# A nanobody against a DUF86 domain-containing protein from Actinomycetota

Target sequence: MTASRDDRLRRRLRDLQRFADDAAYTVELGAAAYLEDSSYGRVLRNNGRHIVVQVATVVEKLPPEFKAEYPDVDWVAIGRMRNLIAHHYDNVDDRLVFAALQRRIPALIERLFRDNGAS

Starting nanobody, numbered sequentially rather than by an antibody scheme: QVQLQESGGGLVQPGGSLRLSCAASGFTFSDYPMSWVRQAPGEGREWVSYINANGDIIYYADSVKGRFTIARDNVKNTLYLLMDSLKSDDTAVYYCARDPFAFVGGVDVDGLDVWGQGTQVTVSS

The two are predicted to dock like this:
């Protein structure tokens, strides 16, 4: 089952890269547009929340032995982030979601792909 | 009401030591990573140190590594910064801050959602 597990790991790492790409695109549209009190801003904020939730969901499915190779990553905190967004939707601070898209998610992906190189 | 309150700042000579404390209330302290951030007069905020919720992942800025020690007491809901070998460059207002989204080091301040009022540290001969 090692080959099948390796294939799932590779797929999940590719999903993370795709979500990081989506985060970068969202950030390039700008914080002003993202936080704007408008339908456009609301679409962007819903997209941003979805990206964060999906990253956390994929991370939860990563094998424990893979996570053990990255002891400097706070894997527990990623799950907490998802729970805050998913369970407290009306109280989500979208400035913090934007900061996660801009810096936190890219930093995670850079850390994982710098040493792993999977795609 | 979510609050962070720093204490323990003061005037100290170069080479001296201080211990800063940050009392947390109004939230479940043990659920959140925490950071120390400092701001010197006329400068931007500089991230100093990070500790995760469980206390087993710790990062330091290069400027303080080996001299400062971050710690937390989840029973007393208190964050600490032990500062040794203080230099004039360490003169700043020191803030504790809550970091709800950190998972790969706390090298930026933009993700910090709750801040204390700050405590002044002055290193002067």
């Amino acid at each position: 089952m090692t080959a099948s597990r390796d294939d799932r790991l590779r797929r999940r790492l590719r999903d993370l890269q795709r979500f990081a790409d989506d985060a970068a695109y969202t950030v390039e549209l700008g914080a002003a547009a993202y936080l704007e009190d408008s339908s456009y801003g609301r679409v962007l904020r819903n997209n941003g929340r979805h990206i964060v939730v999906q990253v956390a969901t994929v991370v939860e499915k990563l094998p424990p032995e893979f996570k053990a190779e990255y002891p400097d990553v706070d894997w527990v905190a990623i799950g907490r982030m998802r729970n805050l967004i998913a369970h407290h939707y009306d109280n989500v601070d979208d400035r913090l979601v934007f900061a996660a898209l801009q810096r936190r998610i890219p930093a995670l992906i850079e850390r994982l792909f710098r040493d792993n190189g999977a795609s | 009401q979510v609050q962070l309150q720093e204490s323990g700042g003061g005037l100290v000579q170069p080479g001296g030591s201080l211990r800063l404390s940050c009392a947390a209330s109004g939230f479940t302290f043990s659920d959140y990573p925490m950071s120390w951030v400092r701001q010197a007069p006329g400068e931007g905020r500089e991230w100093v140190s990070y500790i995760n919720a469980n206390g087993d992942i710790i990062y330091y800025a290069d400027s303080v590594k080996g001299r400062f020690t971050i710690a937390r007491d989840n029973v007393k809901n208190t964050l600490y910064l032990l500062m040794d070998s203080l230099k004039s460059d360490d003169t700043a207002v020191y803030y504790c801050a809550r970091d709800p989204f950190a998972f790969v080091g706390g090298v930026d301040v933009d993700g910090l959602d709750v801040w204390g009022q700050g405590t002044q540290v002055t290193v002067s001969s």

All structures and outcomes here were computed predictions, and none was measured in an assay.

## The target's arginines and hydrophobic patch

The first candidate put glutamine in place of Asp31 in CDR1 and tyrosine in place of Asp99 in CDR3. It was predicted to bind far worse than the starting nanobody, which remained the working design. Asp31 had formed a salt bridge with target Arg80, and Asp99 with target Arg104. Losing both negative charges probably hurt, but the model could not place the variant reliably, and the blame could not be divided.

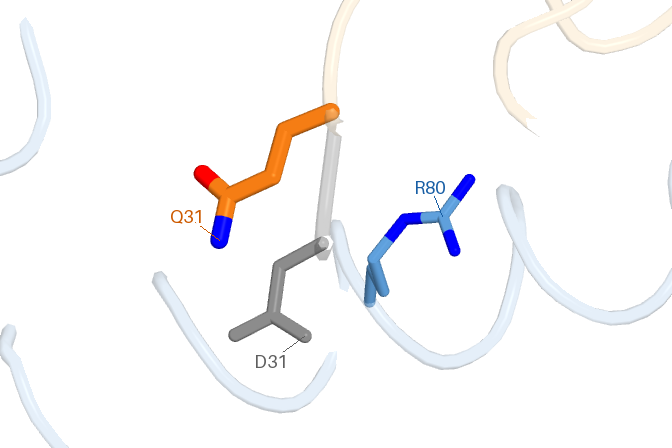
Glutamine in place of Asp31 beside target Arg80, with the old side chain gray, the new one orange and target residues blue. Dashes in these pictures mark polar contacts in a single prediction; the description keeps to bonds found in a majority of the models.

With methionine in place of Phe101 in CDR3, predicted binding was about level with the working design, and the substitution was set aside. Methionine lay against target Met81, Leu96 and Val97 as the ring had, so this hydrophobic patch apparently did not require an aromatic partner. Its backbone gained a hydrogen bond to target Arg104, while binder Asp110 lost its salt bridge to target Arg103.

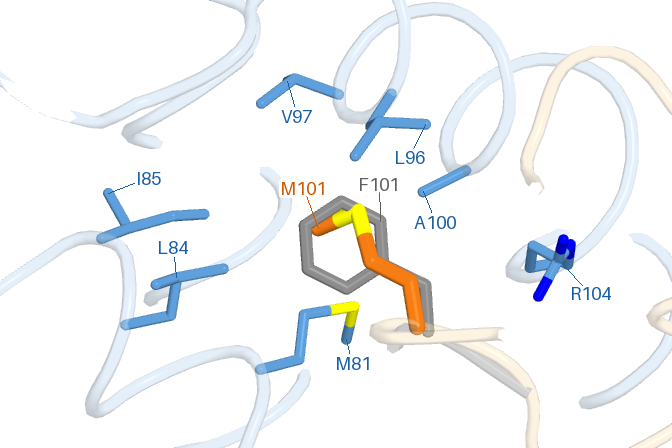
Methionine in place of Phe101, with target Met81, Leu96, Val97 and Arg104.

Glutamate in place of Asp110 and glutamine in place of Gly111, both in CDR3, signalled a large loss of predicted affinity. Asp110 had paired with target Arg103, and Gly111 had just grazed target Leu96, Ala99 and Arg104. Since glutamate kept the charge, crowding or backbone strain at the glycine was a reasonable suspicion, but there was no dependable model of the complex to check it against.

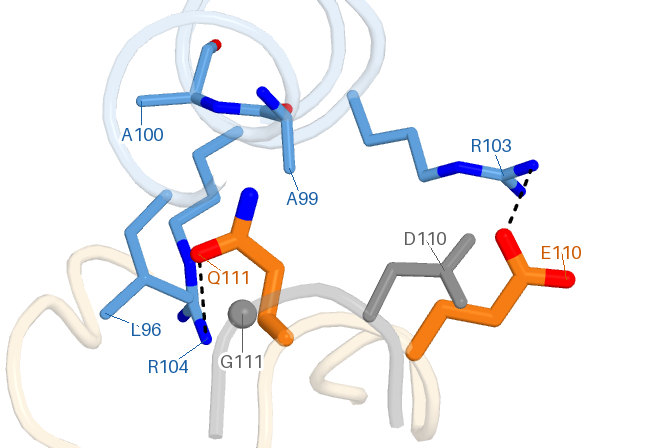
Glutamate in place of Asp110 and glutamine in place of Gly111, with target Leu96, Ala99, Arg103 and Arg104.

The form with glycine in place of Phe103 in CDR3 performed on a par with the working design in the prediction and was not kept. Phe103 had rested against target Asp74, Ile78, Met81, Arg104 and Leu108, with a main-chain hydrogen bond to Asp74. Glycine retained almost none of this, and binder Phe101 shifted from target Val97 to Arg104. The contacts did not explain why losing so much cost so little.

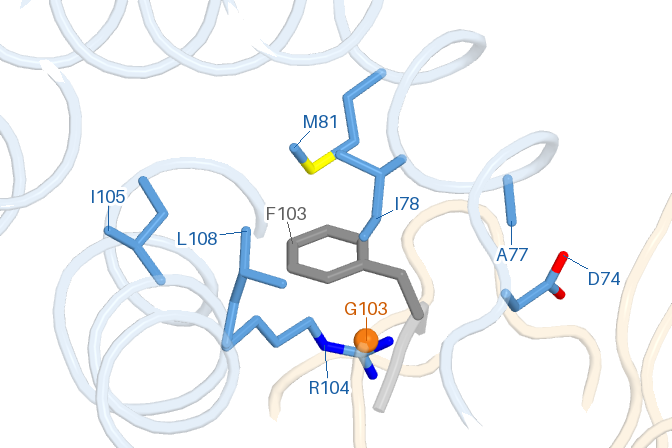
Glycine in place of Phe103, with target Asp74, Ile78, Met81, Arg104 and Leu108.

For arginine in place of Phe101 together with alanine in place of Gly111, the computed advantage lay heavily with the working design. No trustworthy binding geometry emerged. Arginine would have brought a charge to target Met81, Leu96 and Val97, near the already positive Arg104, and alanine added a methyl where the loop skimmed the target. Either could have been responsible.

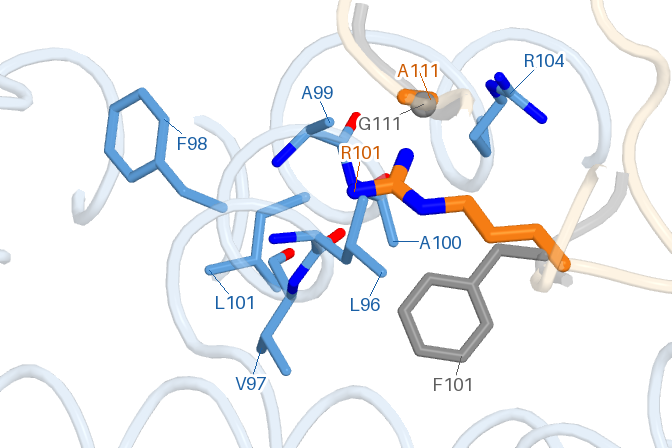
Arginine in place of Phe101 and alanine in place of Gly111, laid onto the earlier design's pose beside target Leu96, Val97, Ala99 and Arg104.

Tyrosine in place of Phe103 pointed to a loss of predicted affinity. The ring left its seat among target Ile78, Met81 and Leu108, the main-chain bond to target Asp74 disappeared, and tyrosine only brushed the target's Asp72–Asp74 loop. Its hydroxyl may have been awkward to bury. New contacts from binder Phe101 to target Ala100 and Arg104, and from binder Ala102 to target Ala77, did not compensate.

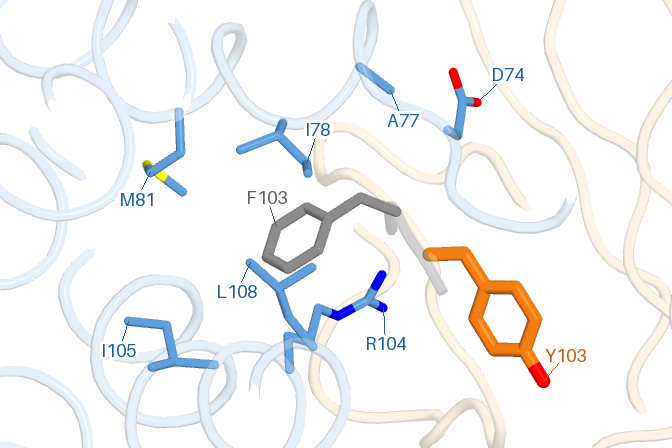
Tyrosine in place of Phe103, with target Asp74, Ala77, Ile78, Met81 and Leu108.

## CDR2 and the target's acidic loop

The candidate with tyrosine in place of Asn52 in CDR2 was predicted to bind worse than the working design. Tyrosine preserved the contact with target Asp74 and added a hydrogen bond to the backbone of target Asp72. However, binder Phe103 no longer packed against target Asp74, nor binder Val104 against target Val73, suggesting that bulk here disturbed the seating of CDR3.

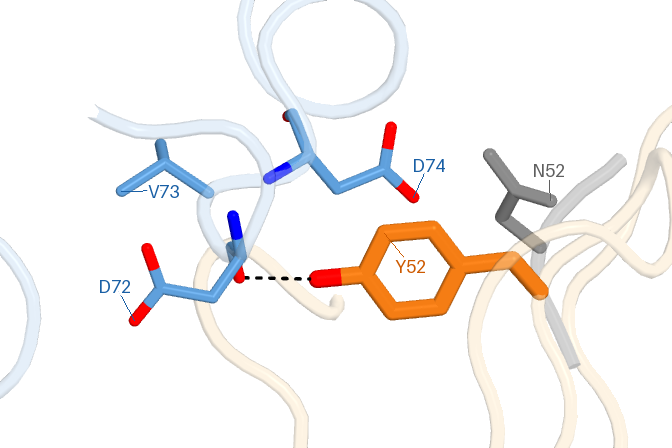
Tyrosine in place of Asn52, with target Asp72, Val73 and Asp74.

Valine in place of Ile57 in CDR2, combined with lysine in place of Pro100 in CDR3, also left the predicted advantage with the working design. Isoleucine had spanned target Asp72, Val73 and Asp74, whereas the shorter valine reached only Asp72. Lysine leaned on target Leu84, which proline had scarcely reached. Thinner coverage of the loop or the loss of proline's rigidity could have outweighed that gain.

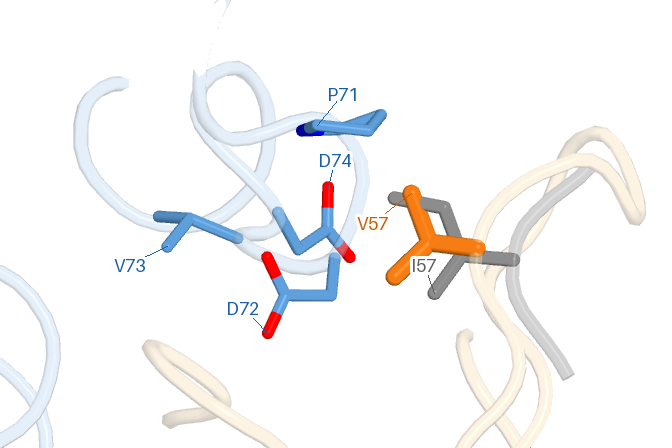
Valine in place of Ile57, with target Pro71, Asp72, Val73 and Asp74.

## The salt bridges to target Arg80 and Arg104

Phenylalanine in place of Asp31 registered as a drop in modelled affinity. The aspartate had held target Arg80 through a salt bridge, a backbone hydrogen bond and packing, while the ring hardly met it. Binder Val104 also slipped off target Val73 and Arg111. Aromatic rings can stack on arginine, but this one seemed a poor replacement for a carboxylate.

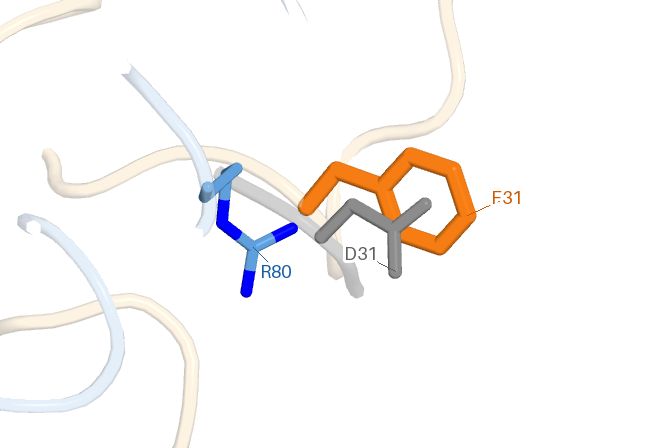
Phenylalanine in place of Asp31, with target Arg80.

With asparagine in place of Asp99, the nanobody performed worse than the working design in the prediction. Its position on the target became uncertain. Asparagine is nearly the same size as aspartate but cannot form the salt bridge to target Arg104, which suggested that the charge itself mattered.

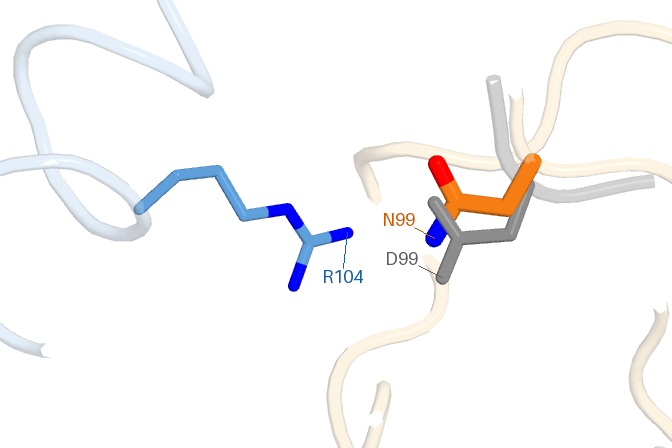
Asparagine in place of Asp99, with target Arg104.

## CDR3 along the target's helices

Set against leucine in place of Phe101 plus valine in place of Asp113, both in CDR3, the working design held a large predicted advantage. Both original residues had touched target Leu96, and Phe101 also covered target Met81 and Val97. The variant could not be placed with confidence, so the cause remained open, but simply offering hydrophobic side chains was apparently not enough.

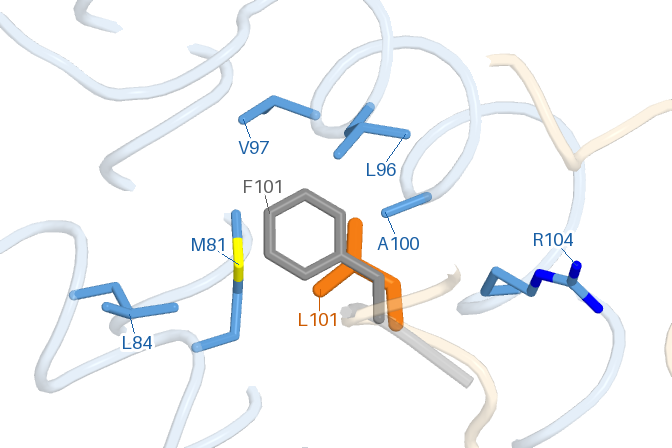
Leucine in place of Phe101, with target Met81, Leu84, Leu96 and Val97.

Glycine in place of Ala102 in CDR3 brought a predicted gain in affinity, and this candidate became the working design. Alanine had made only glancing contact with target Asp74, Ala77 and Arg104, whereas the glycine backbone hydrogen-bonded to Arg104. Binder Phe101 moved from target Val97 to Ala100, and binder Val104 took over target Ile78 from Phe103. Removing the methyl probably let the loop settle into a more suitable conformation.

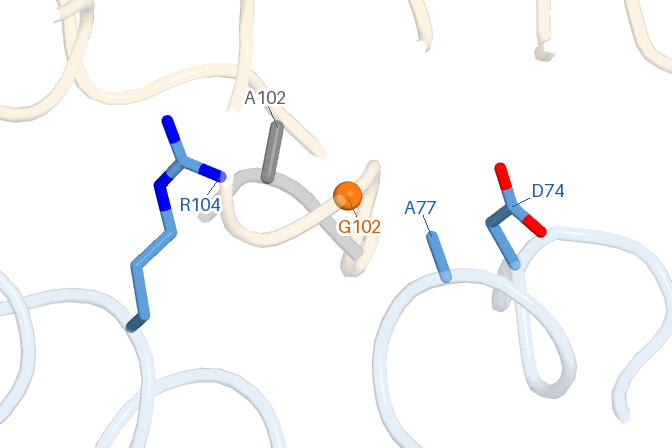
Glycine in place of Ala102, with target Asp74, Ala77 and Arg104.

The form with serine in place of Asn52 and methionine in place of Phe101 was predicted to bind better than the new working design, and both substitutions were carried forward. Serine, like asparagine by this stage, only skimmed target Asp74. Methionine kept the ring's contacts with target Met81, Leu96, Ala100 and Arg104 and extended to Leu84. Binder Pro33 and Pro100 also settled against target Ala77 and Leu84, respectively. Methionine alone had been neutral earlier, so the gain could have come from serine, from methionine beside the new Gly102, or from both.

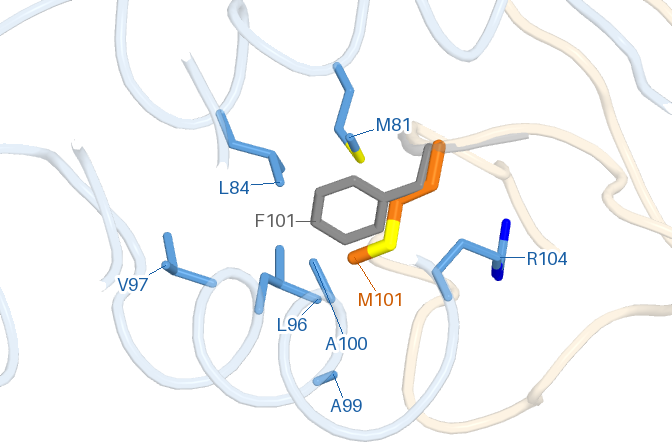
Methionine in place of Phe101, with target Met81, Leu84, Leu96, Ala100 and Arg104.

Aspartate in place of Val104 in CDR3 showed a steep loss of predicted affinity and was discarded. Valine had nestled among target Ile78, Arg104, Ala107 and Leu108, while aspartate was left with a faint contact to target Asp72. The newly gained proline contacts vanished too. Burying a carboxylate on this largely nonpolar surface was probably too costly, even with arginine nearby.

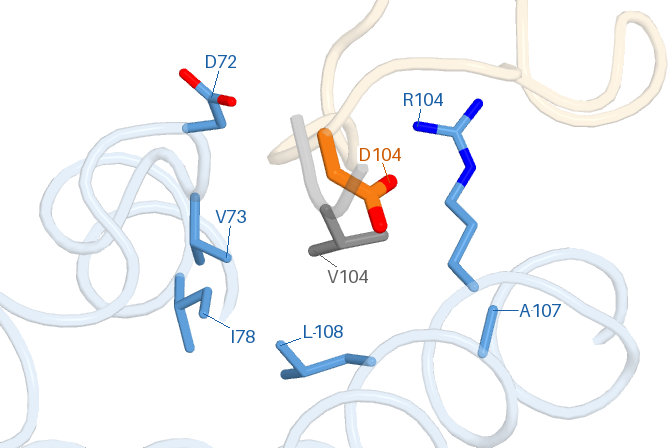
Aspartate in place of Val104, with target Asp72, Ile78, Arg104, Ala107 and Leu108.

Glycine in place of Phe103 was then tried on the current working design. The predicted advantage went to the variant, which was adopted. By now the phenylalanine had left the helices and lay against target Asp72, still making its main-chain bond to Asp74. Glycine itself touched little, but binder Val104 shifted from target Ile78, Arg104 and Ala107 to Val73 and Arg111, and binder Val107 met target Arg104. The earlier tie and this gain suggested that the ring's value depended on its neighbours: once displaced, it may only have constrained the loop.

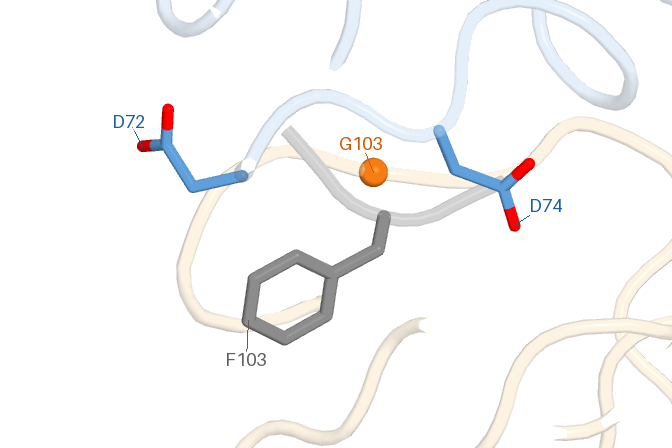
Glycine in place of Phe103, with target Asp72 and Asp74.

The candidate with phenylalanine in place of Met101 and proline in place of Gly103 performed far worse in the prediction than the working design. Phenylalanine kept target Met81 and Leu96 but gave up Leu84, Ala100 and Arg104. Proline engaged target Asp74 and Ile78, yet binder Val107 and Asp108 lost their packing against target Arg104, as did binder Tyr50 against target Asp74. A stiffer loop, reduced coverage of the patch or both could have accounted for the loss.

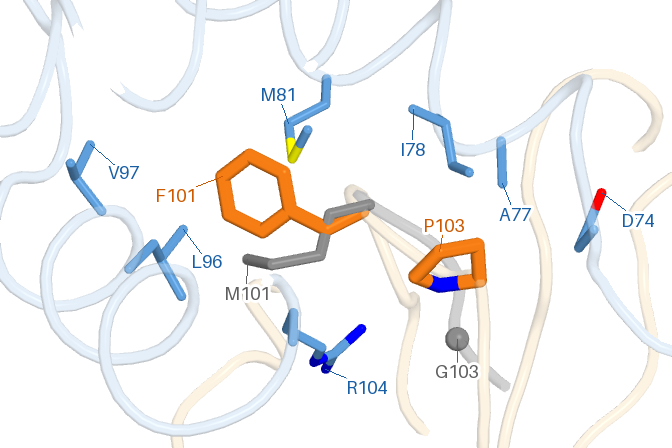
Phenylalanine in place of Met101 and proline in place of Gly103, with target Asp74, Ile78, Met81, Leu96 and Arg104.

## The interface as a whole

The best design carried serine in place of Asn52, methionine in place of Phe101, and glycine in place of both Ala102 and Phe103. It was predicted to bind far better than the starting nanobody, with a confidently modelled interface.

Final sequence: QVQLQESGGGLVQPGGSLRLSCAASGFTFSDYPMSWVRQAPGEGREWVSYISANGDIIYYADSVKGRFTIARDNVKNTLYLLMDSLKSDDTAVYYCARDPMGGVGGVDVDGLDVWGQGTQVTVSS

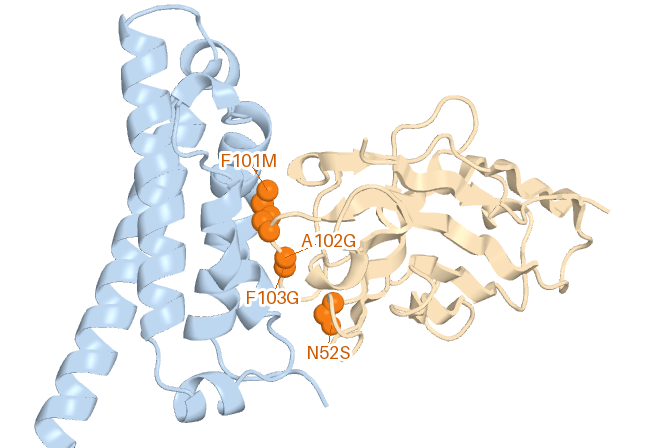
The whole final complex, with the target pale blue, the binder pale orange and the side chains that differ from the start as orange spheres.

The predictions favored a binder that met the target's arginines with carboxylates: Asp31 for target Arg80, and Asp99 and Asp108 for target Arg104. They favored nonpolar side chains against the helices, with a flexible Met101 across target Met81, Leu84, Leu96 and Ala100, and Val104 against target Leu108 and nearby Val73. Between those anchors, glycines at binder positions 102 and 103 did best. On the target's Asp72–Asp74 loop, binder Tyr50, Ile57 and Tyr59 supplied packing and hydrogen bonds, alongside a small polar residue at position 52.

The predictions disfavored removing the charge at binder position 31 or 99, aspartate at 104, and tyrosine at 52 or 103. Arginine or leucine at 101, proline at 103 and larger residues at 111 also looked unpromising, though each was tested only alongside another substitution.